Substitutions in a minibinder against the endoribonuclease YbeY

A phenylalanine on one of the target's helices offers a broad aromatic surface, close to a tyrosine and a second phenylalanine on neighboring strands. The target is YbeY from Candidatus Kinetoplastibacterium, and the binder is a helical protein of 77 residues. All structures and outcomes here are computed, and none has been checked at the bench.

Target sequence: MNSNQKNNKTSIKLNFQYEDKNIFITEKLLRTWVKKSINISFLHCPYICNKISLNIRIVDEREIRELNRTFRKKDNGTNVITFEYGIENGCLSGDIIICFSIVKIEAIQQKKTFQDHAAHITIHGVLHALGFDHLNSEDAVKMESMEIEILNKFNIKNPYL

Starting binder: MDIYEALPLKKPNFLIVYHEVLKLVRELKGKKVSKEEIKEIAKEYVEVARKFGILDTDKSDEEVLDRLADAIIKKLQ

Structure prediction before any mutation:
Amino acid sequence: MNSNQKNNKTSIKLNFQYEDKNIFITEKLLRTWVKKSINISFLHCPYICNKISLNIRIVDEREIRELNRTFRKKDNGTNVITFEYGIENGCLSGDIIICFSIVKIEAIQQKKTFQDHAAHITIHGVLHALGFDHLNSEDAVKMESMEIEILNKFNIKNPYL
Amino acid sequence: MDIYEALPLKKPNFLIVYHEVLKLVRELKGKKVSKEEIKEIAKEYVEVARKFGILDTDKSDEEVLDRLADAIIKKLQ
């Protein structure tokens, strides 16, 4: 009996860094959202890589404003910053920085629950790190459709209605 | 000395400083710039990397910046 029919599976490495004194969303919940985002996106757009390596850094408002100033040179009210590094040596990598205190303020303003909005912003950042974008209307529809599908797995309503 | 040696970053995270330095090299290609001008442009990147704890060295920010500027100049040649 030959047992080398093992799944040729992309390995996933997630590193979570909490640099905010307040814990708004637990690492366990973040990991769940991130893993679901990777899995669903892979079903629709398989990556040509052996490994996915994402760093997720949770920061306060002071840090995310400084990162945005230094590395983006322009901002649009920054709840999340994504640095997409693409695939090198079979490894797709990216950095995702999230400020949940800003997300909380946005949720109040948009009349959404904090957890629903936090899930959406996290999923959005992960998809950007995986190479999705909003550069044109076709890409925007594709990315938004992916976000809606992932959010639906968590019983979160379509945020684009 | 290459840019990776001049700017030692903690692994496995936060390659952003390296990517921004590579963008700077591309922007400076074909321009006449002094070491002092390069240090002034790159200073903020080194300071922010240290502040956020992603710079993996005991060297001072000034020493890192001096080494980084030399590495950038070499890459432009």

That phenylalanine is the target's Phe71. At the start, the binder's first helix lies against it and against Phe83 and Tyr85, while the preceding loop reaches the target's Arg57, Asp95 and Ile97. The binder's second helix runs along the target helix from Glu63 to Phe71. Each round modifies the working design, meaning the best one so far.

The first round makes Y45F in the binder's second helix, and in silico the affinity is on par with the starting design. Tyr45 rests against the target's Thr70 and Phe71, and phenylalanine keeps the ring while dropping the hydroxyl. The variant cannot be placed reliably on the target, so the tie says little about what the hydroxyl does. Tyr45 stays.

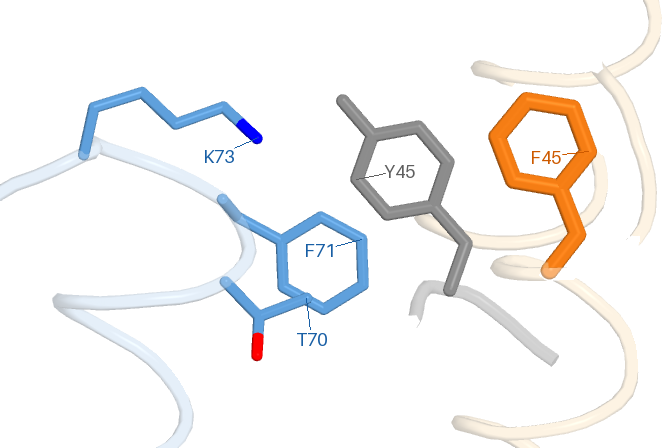
Y45F near the target's Thr70, Phe71 and Lys73, with the old side chain gray, the new one orange and target residues blue. In every panel, a dashed line is a polar contact in that particular model; the text goes by what most predictions agree on, which may be fewer bonds.

When you put E44D into the same helix, predicted affinity holds. Glu44 forms a salt bridge with the target's Arg69 and leans on Thr70, whereas the shorter aspartate only grazes them. That salt bridge appears to be worth little. With nothing gained, Glu44 is retained.

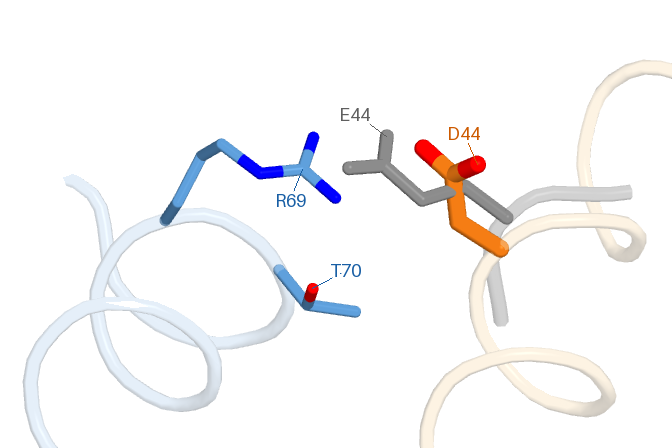
E44D beside the target's Arg69 and Thr70.

With L15N, in the first helix, modelled binding parallels the working design. Like leucine, asparagine lies against the target's Tyr85 and makes a backbone hydrogen bond to Asp95. A neutral polar side chain can apparently do this job too, but the working design keeps Leu15.

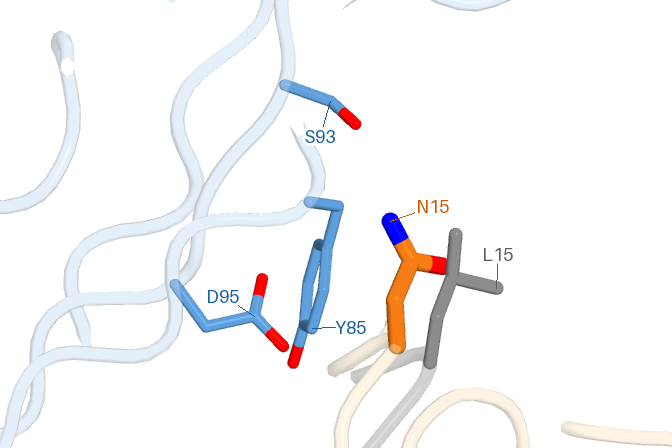
L15N with the target's Tyr85, Ser93 and Asp95.

The E44Q variant's engagement with the target likely remains steady. Glutamine keeps glutamate's length and its contact with the target's Thr70, and trades the Arg69 salt bridge for a hydrogen bond to Lys73. Together with E44D, this suggests a tolerant position. The substitution is not adopted.

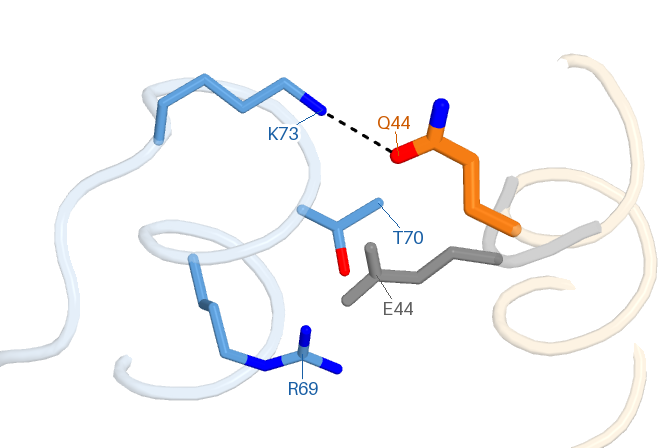
E44Q among the target's Arg69, Thr70 and Lys73.

Compared with the working design, the binder carrying N13G shows a gain in predicted affinity. Asn13, in the loop before the first helix, only brushes the target's Asn55 and Asp95, while Gly13 makes a backbone hydrogen bond to Asn55. Removing the side chain may let the loop settle against that strand. N13G is carried forward.

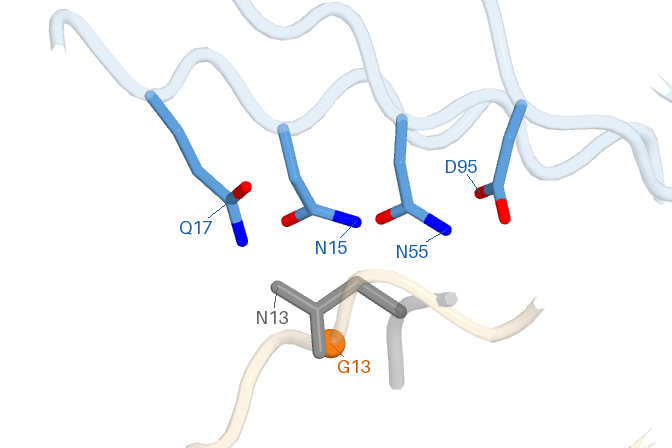
N13G near the target's Asn15, Gln17, Asn55 and Asp95.

The I16G variant is expected to bind far less tightly than the working design. Ile16, in the first helix, sits against the target's Phe71 and Phe83, with backbone hydrogen bonds to Tyr85 and Asp95. The glycine variant has no dependable bound model, but losing a nonpolar side chain beside two aromatic rings, and loosening the helix, are plausible costs. Ile16 stays.

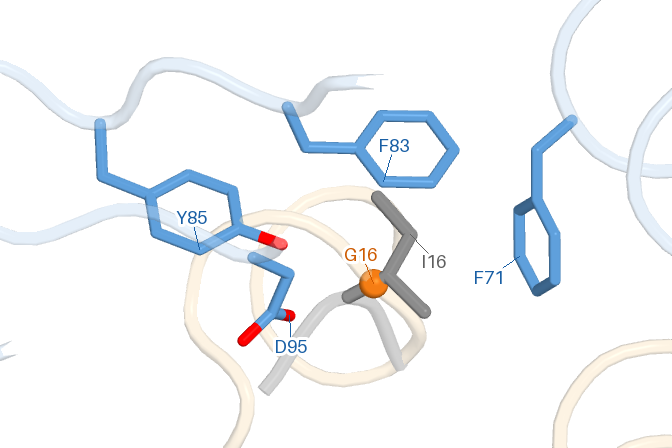
I16G laid onto the earlier design's pose, with the target's Phe71, Phe83, Tyr85 and Asp95.

In silico, K10R improves affinity over the working design. Lys10, in the binder's loop, has no lasting partner on the target. Arginine's broad guanidinium group can engage several, and Arg10 hydrogen-bonds to the target's Gln17 and forms a salt bridge with Glu19, although it also approaches the like-charged Arg57. Elsewhere, the binder's Lys51 gains a salt bridge with the target's Glu66, which may contribute. K10R is kept.

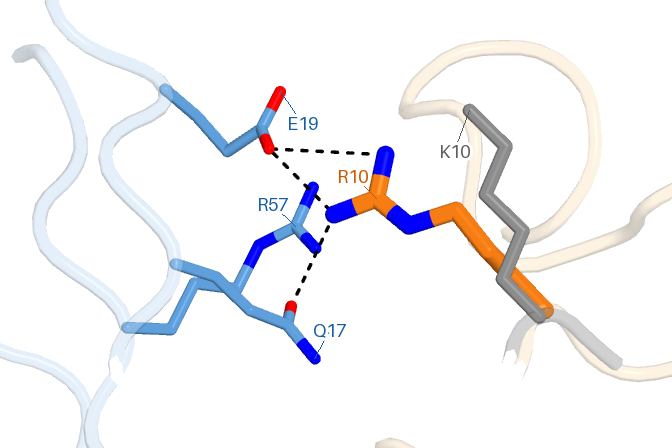
K10R with the target's Gln17, Glu19 and Arg57.

Put V48I into the second helix and computed affinity falls sharply. Val48 touches the target's Glu66 and Thr70, and the larger isoleucine reaches Phe71 as well. Meanwhile, the binder's Lys51 ends up near the target's Arg62, another positive charge. One reading is that the extra methyl group disturbs an already snug fit between the helices. Val48 remains.

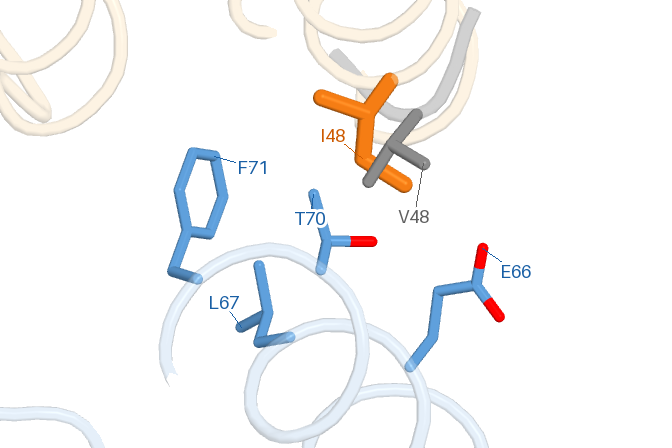
V48I against the target's Glu66, Leu67, Thr70 and Phe71.

The R10N/P12N variant's modelled binding underperforms the working design. Asn10 loses arginine's links to the target's Gln17 and Glu19. Pro12 lies against the target's Asn15 and makes a backbone hydrogen bond to Gln17, while Asn12 makes backbone bonds to both. The lost arginine contacts or a floppier loop without proline could be responsible, and this round cannot separate them. Neither substitution is kept.

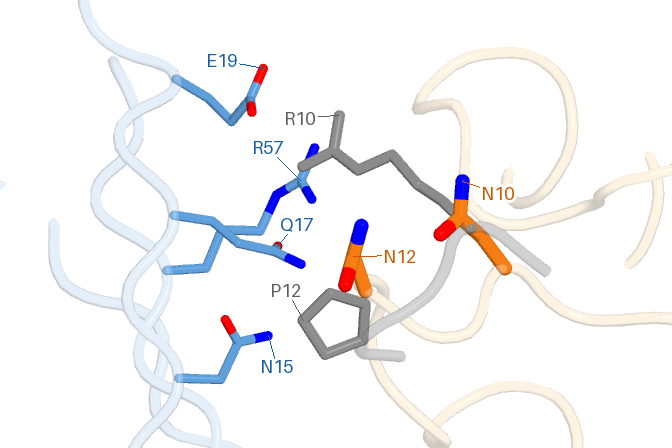
R10N/P12N near the target's Asn15, Gln17, Glu19 and Arg57.

With E20K in the first helix, engagement with the target likely fades a great deal. Both Glu20 and Lys20 rest against the target's Phe71, so the contacts do not explain the drop. The charge reversal may be unwelcome near a target helix that carries several basic residues, but that is a guess. E20K is discarded.

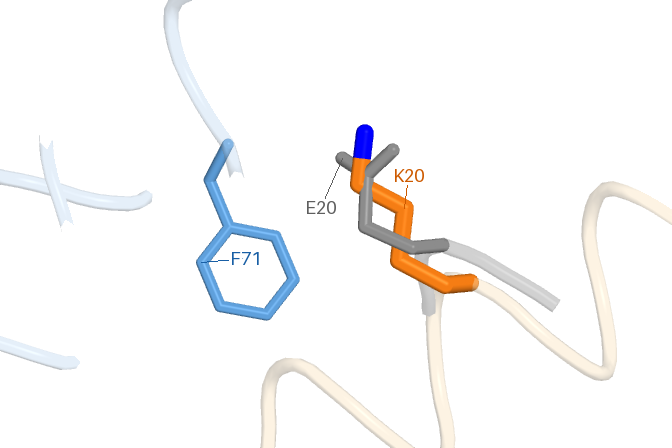
E20K beside the target's Phe71.

Relative to the working design, the binder carrying L15E shows a loss of predicted affinity. Glu15 keeps the backbone hydrogen bond to the target's Asp95 but gives up the Tyr85 contact, and the binder's Phe14 newly touches the target's Leu67. Since asparagine is tolerated here, polarity alone is an unlikely cause. The lost ring contact, or a negative charge near Asp95, fits better. Leu15 stays.

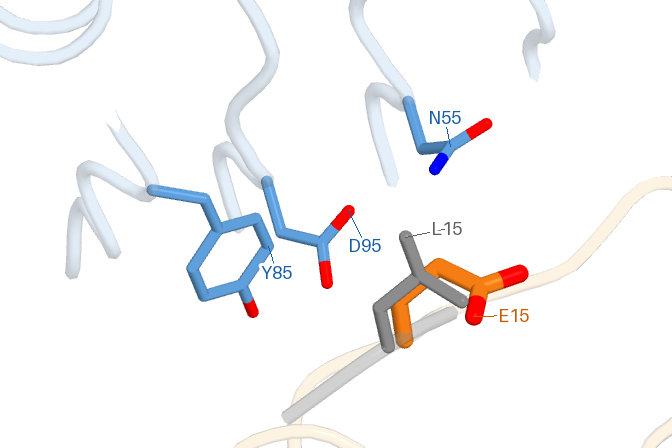
L15E with the target's Asn55, Tyr85 and Asp95.

The H19E variant should, by the calculation, bind much less tightly than the working design. His19, in the first helix, lies against the target's Tyr85. Glutamate removes the ring and may put a negative charge near the target's Glu88, though the variant's position is too uncertain to confirm either explanation. His19 is retained.

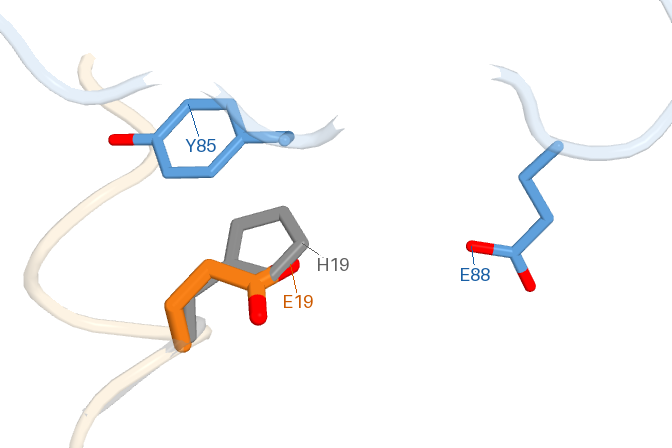
H19E near the target's Tyr85 and Glu88.

E20H raises the in silico affinity above that of the working design. Where Glu20 simply touches the target's Phe71, His20 contacts both Phe71 and Phe83 and hydrogen-bonds to the Phe71 backbone. The binder's Glu44 also gains a salt bridge with the target's Lys73. A compact, mostly neutral ring seems to suit this aromatic patch better than glutamate or lysine. E20H joins the working design.

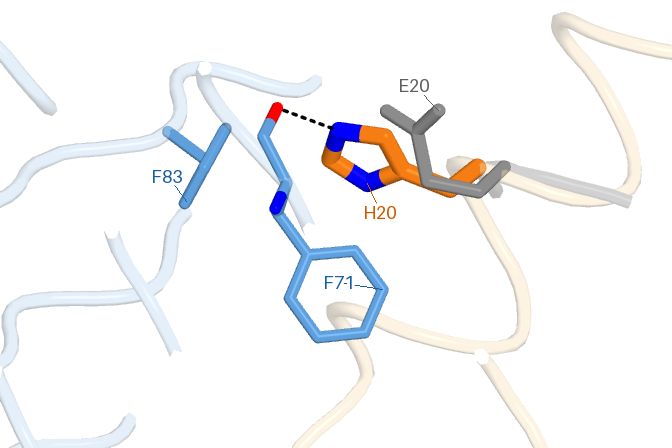
E20H with the target's Phe71 and Phe83.

When you add K59L, in the loop after the second helix, predicted affinity rises. Neither lysine nor leucine makes sustained contact with the target, so the effect is presumably indirect. The binder's Ile54 now rests against the target's Arg57 and Leu67, and Lys11 takes over the salt bridge to the target's Glu19. Arg10 gives up that bridge and its closeness to Arg57, and Gly13 loses its bond to the target's Asn55. Which shift matters is unclear, but K59L is carried forward.

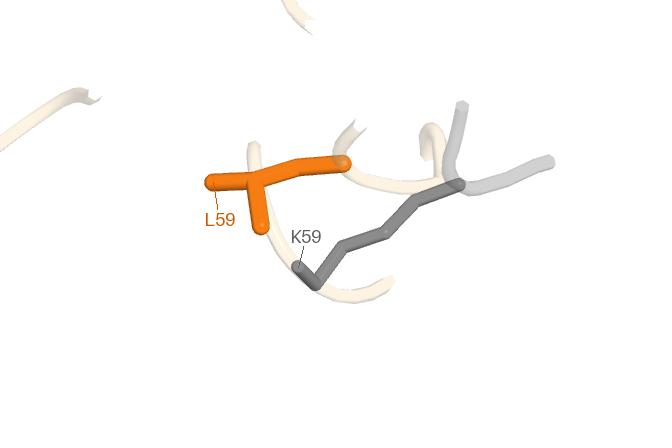
K59L, with no target residue close enough to be drawn.

Modelled binding of L15V/H19L falls far short of the working design. Both new side chains still touch the target's Tyr85, but position 15 loses its backbone hydrogen bond to Asp95, as does the binder's Ile16. The binder's Val17 leaves the target's Phe71 and the Lys11 salt bridge breaks, while Glu44 regains the target's Arg69. The first helix seems to sit differently, though neither substitution can be blamed alone. Both are dropped.

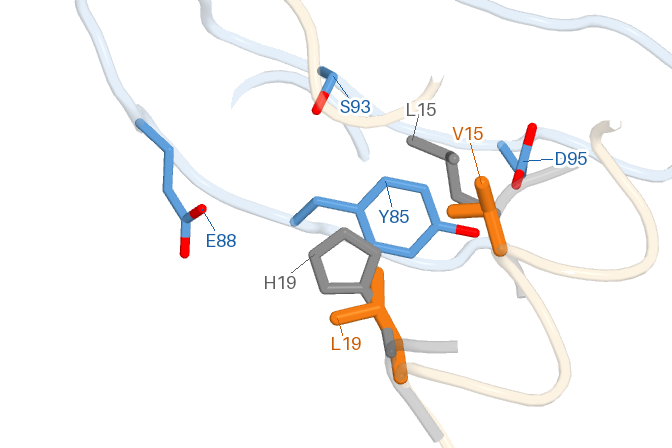
L15V/H19L with the target's Tyr85, Glu88, Ser93 and Asp95.

With G13S/F14L in the binder's loop, engagement with the target likely intensifies. Ser13 restores the backbone hydrogen bond to the target's Asn55, so that bond does not require glycine. Phe14 spreads across the target's Gln17, Asn55, Ile56, Arg57 and Asp95, whereas the smaller Leu14 keeps Arg57 and Asp95 and picks up the nonpolar Ile97. The binder's Pro12 loses its bond to the target's Gln17, and Glu44 leaves Thr70. The loop may fit more comfortably, but the credit belongs to the pair, and both are kept.

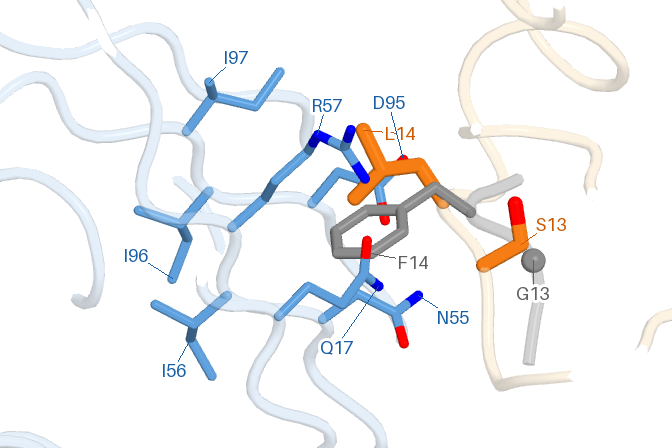
G13S/F14L near the target's Gln17, Asn55, Arg57, Asp95 and Ile97.

Against the working design, the binder carrying G53S shows no real change in computed affinity. This position, just past the second helix, only skims the target's Arg57 as either glycine or serine, so the added hydroxyl seems to find nothing useful to do. Gly53 stays.

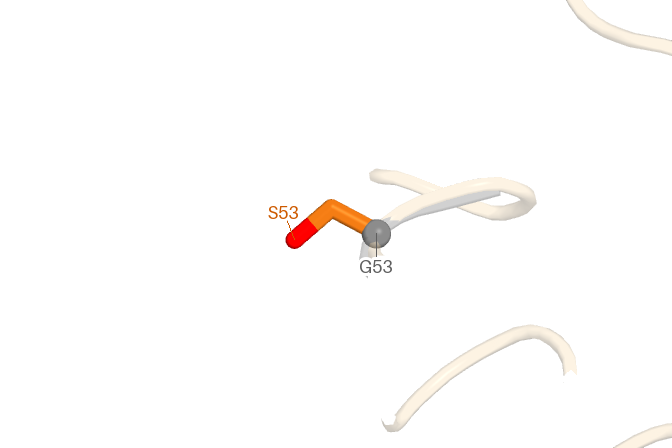
G53S, with no target residue near enough to be shown.

The I16P variant is predicted to bind far less tightly than the working design. Proline still touches the target's Phe71 and Phe83, but it has no backbone NH to donate, and the hydrogen bond to Asp95 gives way to simple contact. The binder's Ser13 loses its bond to the target's Asn55, and Leu14 leaves Arg57 and Asp95. New contacts from the binder's Glu44 and Val48, to the target's Lys73 and Glu66 respectively, apparently cannot compensate. Taken with I16G, this suggests that both side chain and backbone matter here. Ile16 is retained.

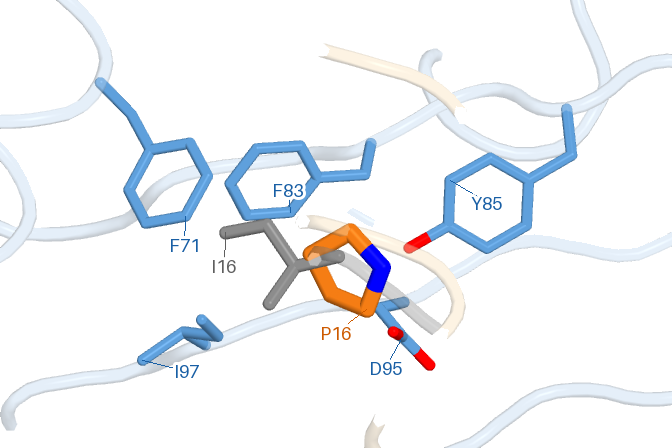
I16P with the target's Phe71, Phe83, Tyr85, Asp95 and Ile97.

The best design overall is the one produced by the G13S/F14L round. It differs from the start by K10R/N13S/F14L/E20H/K59L, its predicted binding is far better, and its interface is modelled with confidence.

Final binder: MDIYEALPLRKPSLLIVYHHVLKLVRELKGKKVSKEEIKEIAKEYVEVARKFGILDTDLSDEEVLDRLADAIIKKLQ

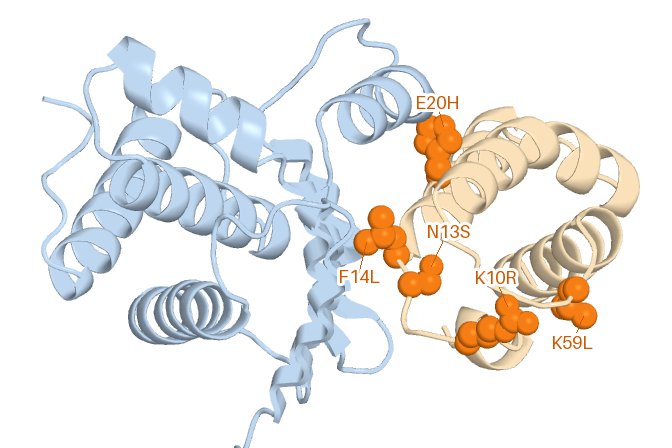
The whole final complex, with the target pale blue, the binder pale orange and the side chains that differ from the start as orange spheres.

The predictions favor a binder that covers the target's Phe71, Phe83 and Tyr85 with largely uncharged side chains. In the first helix, that means isoleucine at 16 against both phenylalanines, Val17 and His20 against Phe71, and His19 with a neutral residue at 15 (leucine or asparagine) against Tyr85. The backbone at 15 and 16 should stay free to hydrogen-bond to the target's Asp95.

In the preceding loop, the models favor a small residue at 13 whose backbone reaches the target's Asn55, with serine there accompanied by Leu14 over the target's Arg57 and Ile97. A basic side chain, finally Lys11, meets the target's Glu19. Along the target's helix, the binder keeps Tyr45, a compact Val48 and Phe52, with Ile54 against the target's Arg57 and Leu67. Leucine at 59 seems to help from a distance, while positions 44 and 53 tolerate the substitutions tried.

The predictions disfavor glycine or proline at binder position 16, glutamate at 15 or 19, lysine at 20 and isoleucine at 48, along with the pairs R10N/P12N and L15V/H19L.